# Editing a nanobody against a Pseudomonas DUF2158 protein

The target is a DUF2158 domain-containing protein from Pseudomonas.

Target sequence: MAEFLEGQVVRLKSGGPDMVIYDQGPIEVGGFVIGTTVKRGTLNHDIVLCEWMDGAKRVRDKFKKSVLVHLEQ

Starting nanobody, numbered sequentially along the chain: QVQLQESGGGLVAAGGSLRLSCAASGNTDDIDITGWYRQAPGKERELVASINSDGDTGYADSVKGRFTISRDNAKNTVYLAMASLKPEDTAVYYCAAKMKFSESGRGYSPGDYKYWGQGTQVTVSS

Structure prediction before any mutation:
Amino acid sequence: MAEFLEGQVVRLKSGGPDMVIYDQGPIEVGGFVIGTTVKRGTLNHDIVLCEWMDGAKRVRDKFKKSVLVHLEQ
Amino acid sequence: QVQLQESGGGLVAAGGSLRLSCAASGNTDDIDITGWYRQAPGKERELVASINSDGDTGYADSVKGRFTISRDNAKNTVYLAMASLKPEDTAVYYCAAKMKFSESGRGYSPGDYKYWGQGTQVTVSS
């Protein structure tokens, strides 16, 4: 697999918006807060955090590296 | 994508017990957190219990000690065992799933519960 590093521009293999890798990982999954309970998640090495624009709104979400492709710059 | 189906609701006397089920199908290995929400008439929806894929659980203060969330991985089903039920527990109960990662680059915000069941009514009578 190609390396996915912070600042790189990527897109889903299936199409969609251009996204920037905001955090190359590893990424915490499974953490939650309810009432006074705080549970820490576990680190996942196959996921990166990407940032993109949904209209005027800046959004971020977690994506598997295996579904991303680099865009030429 | 994931489909969720609740069952087990009904009418029960105060002090009674019920167990709700939330059967999941589709990409169930990609579920990060399953939560039970409830909504009483005229009130906002509230999260009452959560379970993650590691089996960690948590509860709202209003239900601690009375409700238990659990999971059967072989059946892809999450349960909410409700004991010592009170009329205040009367609500439609929904299960919802938060995914480990986005399935598309559209319409999702980080941390949102993306999949919801249609709900099951729980009514607790005096």

All structures and binding outcomes here are computed predictions, not measurements.

1. The binder edits are D to N at position 54 in CDR2 and R to S at position 106 in CDR3. D54 grazes target T42, and R106 has no lasting contact. The pair is predicted to be neutral, so the starting design remains the parent. Both sites stay peripheral, which probably explains their tolerance. Elsewhere, binder F101 gains contact with target I47, while binder G105 loses a hydrogen bond to target W52.

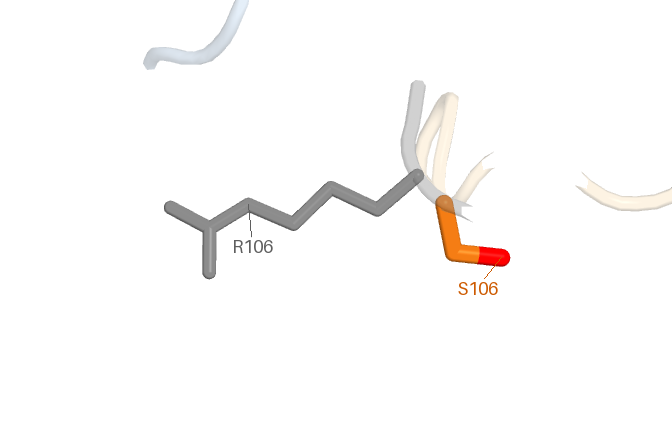
R to S at position 106, with the old side chain gray and the new orange; target residues, blue in close-ups, are too distant to appear. Dashes in these pictures mark polar contacts in a single prediction; some don't hold up in repeat predictions, and the text doesn't count them.

2. In CDR3, the edits are S to G at position 109 and P to G at position 110. S109 brushes target K57 and R60, and P110 rests against R60. Computed binding is essentially unchanged, and the parent stays. The G109 backbone hydrogen-bonds to target D61, perhaps offsetting the lost proline packing.

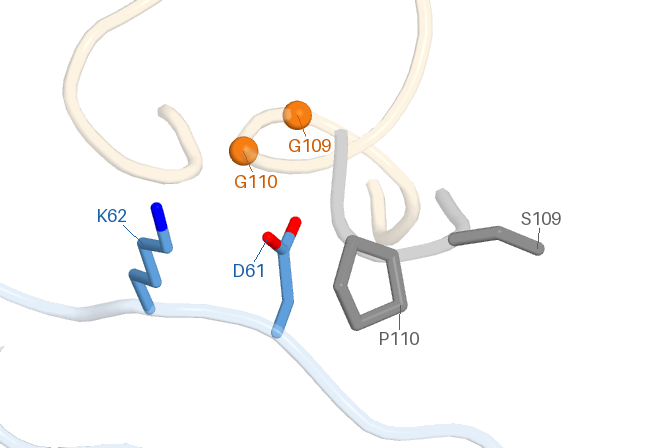
S to G at position 109 and P to G at position 110, overlaid near target D61 and K62.

3. This design combines Y to E at position 59 in CDR2 with G to P at position 105 in CDR3. Y59 grazes target I34, and the G105 backbone hydrogen-bonds to target W52. The modelled interface improves, and this design becomes the parent. P105 packs against target L12, P17 and W52, plausibly covering a hydrophobic patch while stiffening the loop. E59 still only grazes I34, but nearby binder A60 and D61 now engage target I34, G35 and T36, so either edit may contribute.

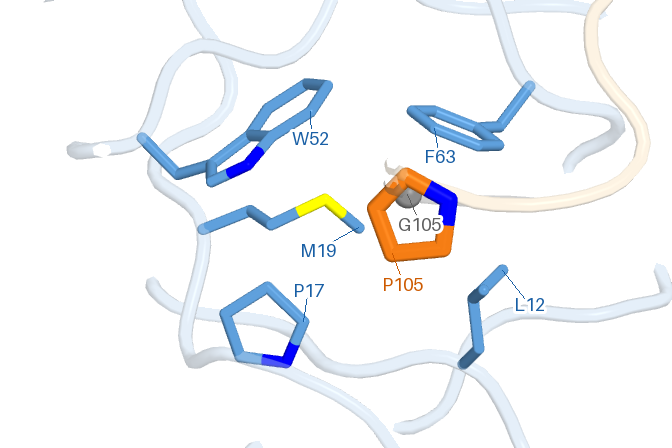
G to P at position 105, with target L12, P17, M19, W52 and F63.

4. The edits are S to N at position 50, D to T at position 54 and F to L at position 101. In CDR2, S50 lies against target F32 and D54 brushes T42; in CDR3, F101 contacts target I47, K62, F63 and K64. Computed binding goes down sharply, and the parent is kept. No reliable pose emerges, so crowding at 50 and lost aromatic packing at 101 are only possibilities.

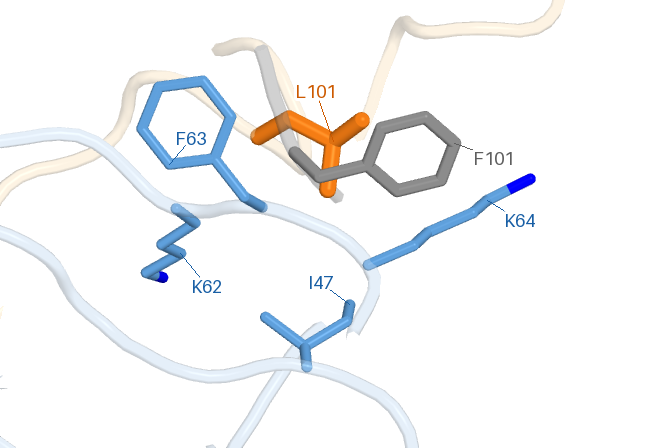
F to L at position 101, with target I47, K62, F63 and K64.

5. Next come G to E at position 58 in CDR2, S to L at position 102 and P to K at position 105. G58 skims target F32, I34 and T37. S102 hydrogen-bonds to target D61 and K62 and touches F63, while P105 covers the hydrophobic patch. The set is predicted to be strongly deleterious and is dropped. The binder cannot be placed confidently; these longer side chains may not fit.

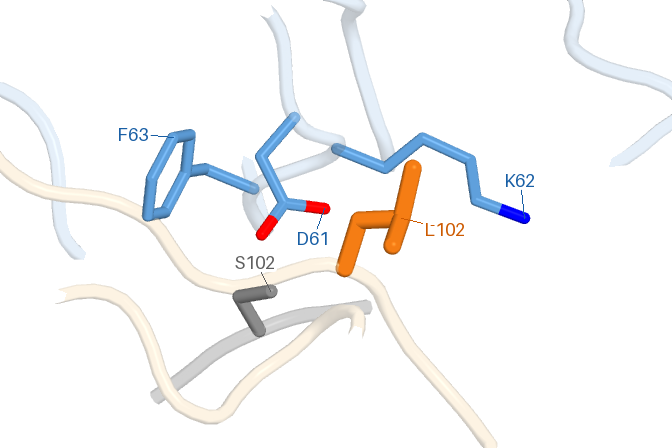
S to L at position 102, with target D61, K62 and F63.

6. This design carries D to F at position 32 in CDR1, D to E at position 56 in CDR2 and F to L at position 101. D32 touches target V29 and hydrogen-bonds to the G30 backbone. D56 contacts target F32 and forms a salt bridge with K39, and F101 lies against target I47 and K62 to K64. The edits are predicted to weaken binding greatly, so the parent stands. The pose is uncertain. L101 recurs from design 4, making it suspect, but it is not tested alone.

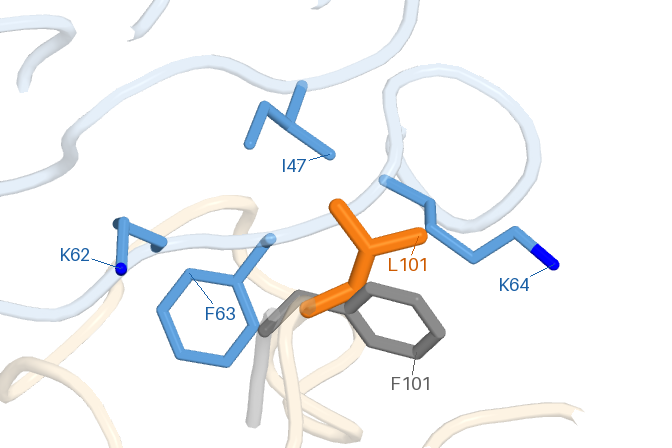
F to L at position 101, beside target I47, K62, F63 and K64.

7. The edits are N to S at position 52 in CDR2 and K to Q at position 100 in CDR3. N52 contacts target G30 and F32, hydrogen-bonding to the G30 backbone, and K100 grazes target I47 and K62. The predicted effect is neutral, and the parent is retained. S52 keeps the packing without the bond, while Q100 reaches target V29. The bond may be dispensable, or the new contact may compensate.

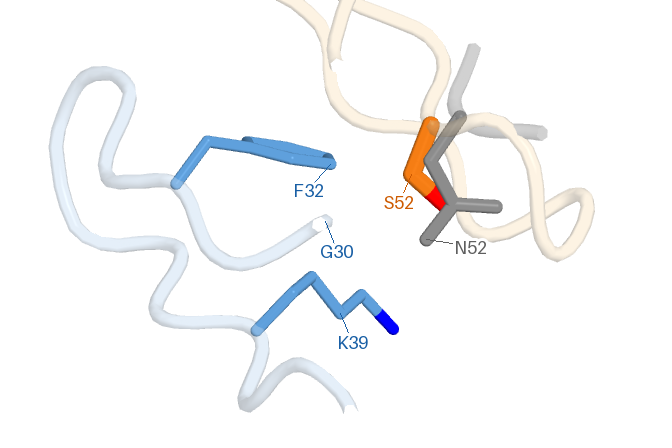
N to S at position 52, with target G30, F32 and K39.

8. CDR3 receives S to A at position 102 and P to S at position 110. S102 hydrogen-bonds to target D61 and the K62 backbone, while P110 has no persistent contact in this parent. Computed binding goes up, and both edits carry forward. A102 keeps the backbone pairing and packs against target D61 and F63, while S110 makes hydrogen bonds to that aspartate, apparently taking over the polar role. Binder D30 also gains a salt bridge to target K64, and binder D54 a hydrogen bond to target T42.

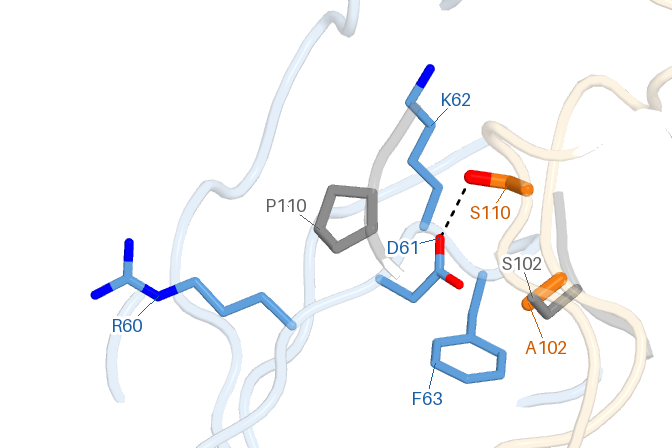
S to A at position 102 and P to S at position 110, with target R60 to F63.

9. The edits are G to W at position 58 and S to T at position 109. G58 lightly touches target F32, I34 and T37, and S109 grazes target D61. The modelled interface deteriorates markedly, and neither edit is kept. W58 packs against those same neighbours, but binder framework residues L47, A60 and D61 lose their packing with target I34 and G35. The bulky ring probably wedges the surfaces apart.

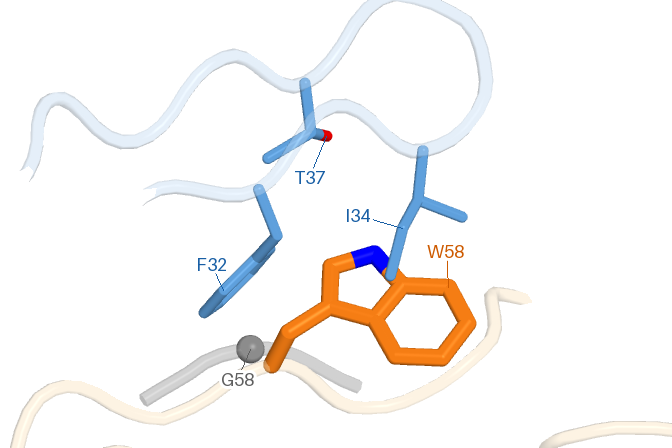
G to W at position 58, with target F32, I34 and T37.

10. Here S to D at position 50 accompanies P to L at position 105. S50 contacts target F32, and P105 contacts target L12, P17, W52 and F63. Predicted binding weakens greatly, leaving the parent in place. The new residues keep the same partners, so contacts do not explain the result. Burying a charge beside phenylalanine or losing proline's rigidity could be costly.

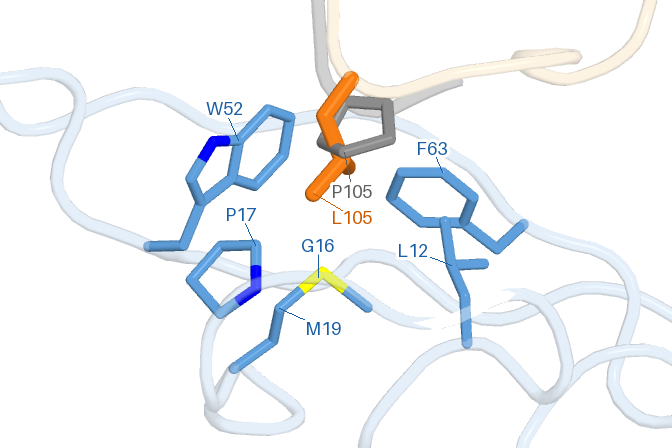
P to L at position 105, with target L12, P17, W52 and F63.

11. The edits are D to P at position 32, S to T at position 50 and K to S at position 100. D32 holds target V29 and G30, S50 meets target F32, and K100 makes only glancing contacts. The combination is predicted to be highly deleterious and is set aside. Although T50 adds target I34 and the S100 backbone bonds to target K62, P32 loses the G30 bond and binder I33 loses target F32. Proline may distort CDR1.

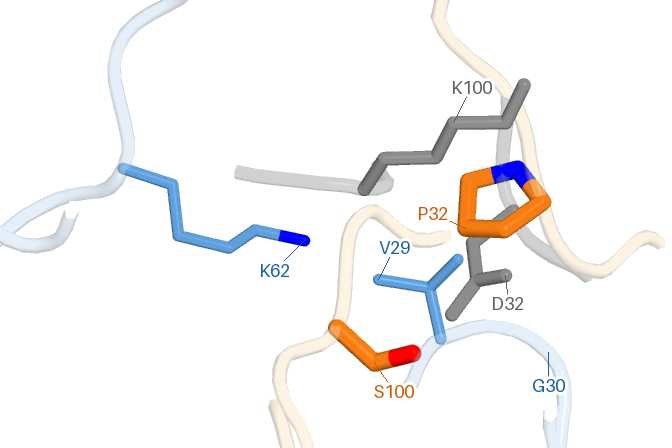
K to S at position 100 and D to P at position 32, overlaid near target V29, G30 and K62.

12. This design pairs I to V at position 33 in CDR1 with N to V at position 52. Both original residues lie against target G30 and F32, and N52 bonds to the G30 backbone. Computed binding falls steeply, and the parent remains. V33 no longer reaches F32, and V52 loses the bond. Since design 7 tolerates losing that bond, reduced packing or valine's branched shape seems the likelier cause.

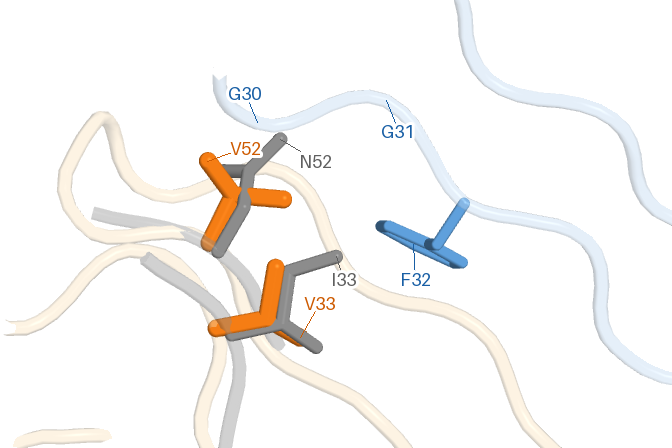
I to V at position 33 and N to V at position 52, with target G30, G31 and F32.

13. The edits are D to N at position 54 and, in CDR3, K to R at position 98 and Y to P at position 108. D54 hydrogen-bonds to target T42, K98 has no stable partner, and Y108 brushes target D61. The set is predicted to be beneficial and gives the new parent. N54 keeps its bond, P108 stays peripheral, and R98 hydrogen-bonds to the target G31 backbone. Arginine's reach and a stiffer loop may both help, though neither is isolated.

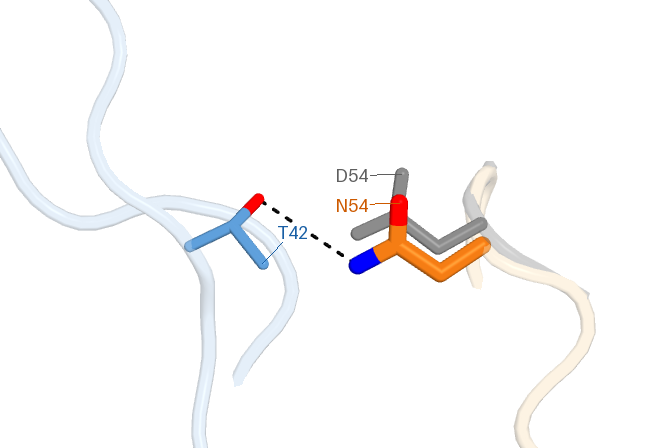
D to N at position 54, with target T42.

14. In CDR3, S to R at position 104 joins S to Q at position 109. S104 skims target L12 and F63, and S109 skims target D61. The modelled interface deteriorates severely, so the parent is kept. Neither longer side chain gains a firm contact, while binder D30 and N54 lose their bonds to target K64 and T42. The added bulk may shift the binder.

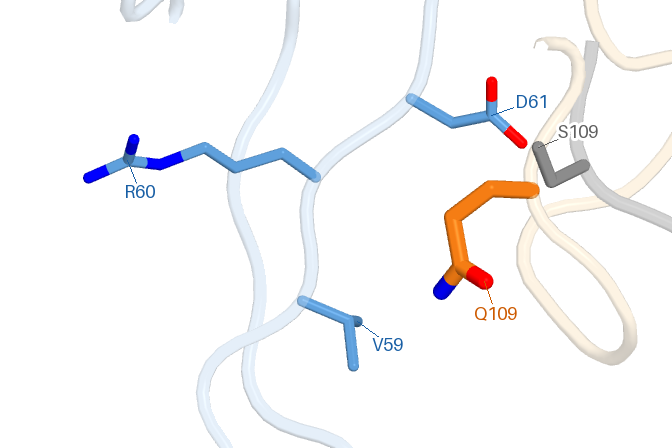
S to Q at position 109, with target V59, R60 and D61.

15. The edits are I to V at position 33 and S to Y at position 110. I33 contacts target G30 and F32, and S110 hydrogen-bonds to target D61. Computed binding goes down, and the edits are discarded. V33 keeps both partners this time, but Y110 has no lasting contact, and bonds to target T36, T42 and K64 also disappear. Tyrosine is probably too large to fill serine's role.

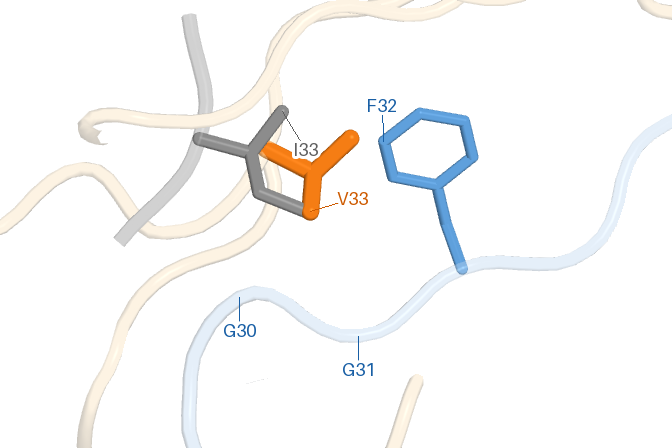
I to V at position 33, with target G30, G31 and F32.

16. This design has G to L at position 58 and F to D at position 101. G58 sits near target F32, I34 and T37, while F101 packs against target I47 and K62 to K64. The pair is predicted to weaken binding greatly and is not adopted. No dependable pose is found. Crowding at 58 and loss of hydrophobic surface at 101 are both plausible.

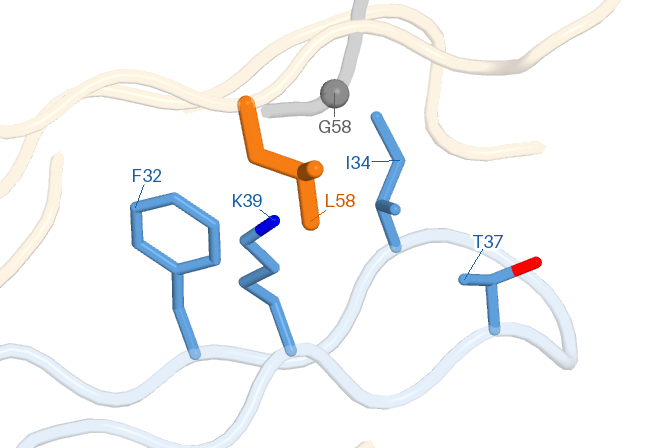
G to L at position 58, with target F32, I34, T37 and K39.

17. The edits are G to I at position 58, R to V at position 98 and P to G at position 105. G58 grazes target F32, I34 and T37, R98 bonds to target G31, and P105 covers the patch around target W52. Computed binding drops far below that of the parent, which stays. With the pose unresolved, added bulk, a lost hydrogen-bond donor and a looser loop all remain candidate causes.

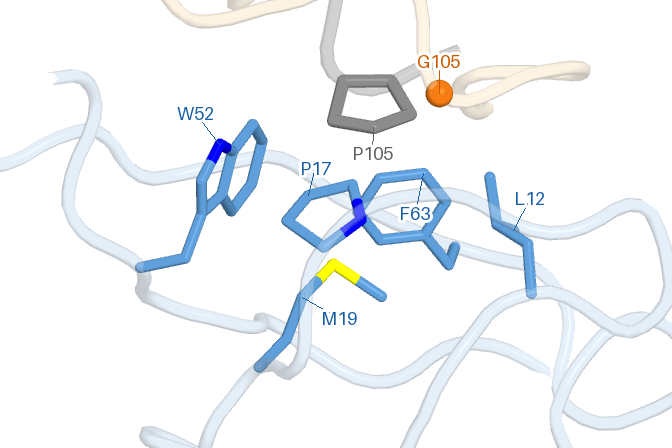
P to G at position 105, with target L12, P17, M19, W52 and F63.

18. Here the edits are D to L at position 32, A to W at position 102 and S to N at position 110. The original residues hydrogen-bond to target G30, K62 and D61, respectively. The predicted effect is strongly deleterious, and the parent stands. The model gives no trustworthy placement. Leucine's side chain cannot hydrogen-bond, and tryptophan may obstruct the close backbone pairing at 102.

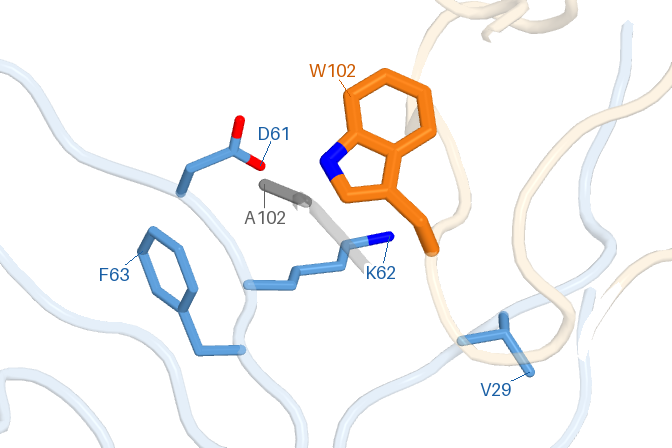
A to W at position 102, with target V29, D61, K62 and F63.

19. The edits are N to Y at position 54 and R to I at position 98. N54 hydrogen-bonds to target T42, and R98 to the target G31 backbone. The modelled interface deteriorates substantially, and the parent is retained. Y54 merely packs against T42, I98 finds no steady partner, and binder D30 loses its salt bridge. Packing apparently cannot replace these polar contacts.

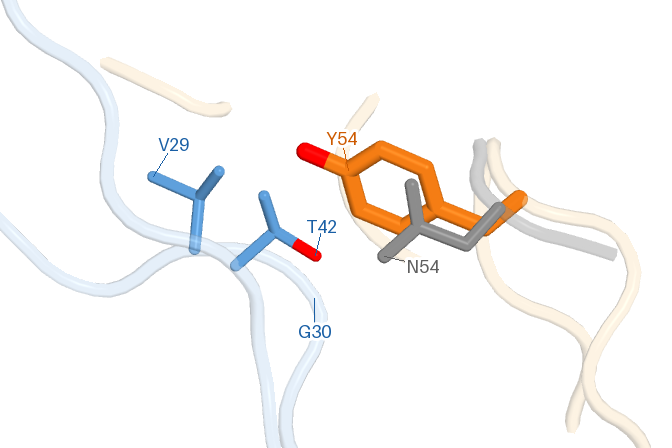
N to Y at position 54, with target V29, G30 and T42.

The best design is design 13, which also carries the edits of designs 3 and 8 and is predicted to bind far better than the start, with a confidently modelled interface.

Final sequence: QVQLQESGGGLVAAGGSLRLSCAASGNTDDIDITGWYRQAPGKERELVASINSNGDTGEADSVKGRFTISRDNAKNTVYLAMASLKPEDTAVYYCAARMKFAESPRGPSSGDYKYWGQGTQVTVSS

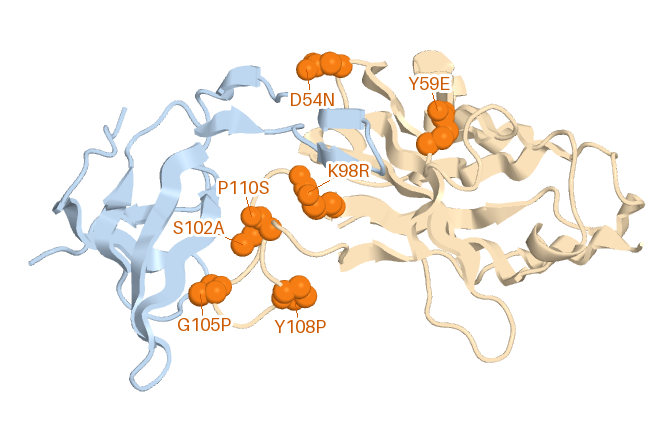
The final complex, with the target pale blue, the binder pale orange and side chains that differ from the start as orange spheres.

The predictions favor a binder that grips two regions of this target. Along target V29 to T42, they favor hydrophobic packing from binder I33 and L47, small residues at 50 and 58, and hydrogen bonds from binder D32, N54 and R98. Binder N52 and D56 lie against target F32, while framework A60, D61 and K64 hold target I34 to T37.

In the second region, they favor a CDR3 with aromatic F101 against target I47 and K62 to K64, a small residue at 102 pairing with the target K62 backbone, proline at 105 on the patch around target W52, and serine at 110 bonding to target D61.

Designs with bulk at 58 or 102, larger residues at 50, or replacements for binder D32, F101 or P105 all fare much worse in the predictions. Because every design combines edits, these preferences are inferences, but together they favor close-fitting side chains that preserve existing contacts over larger ones that simply add surface.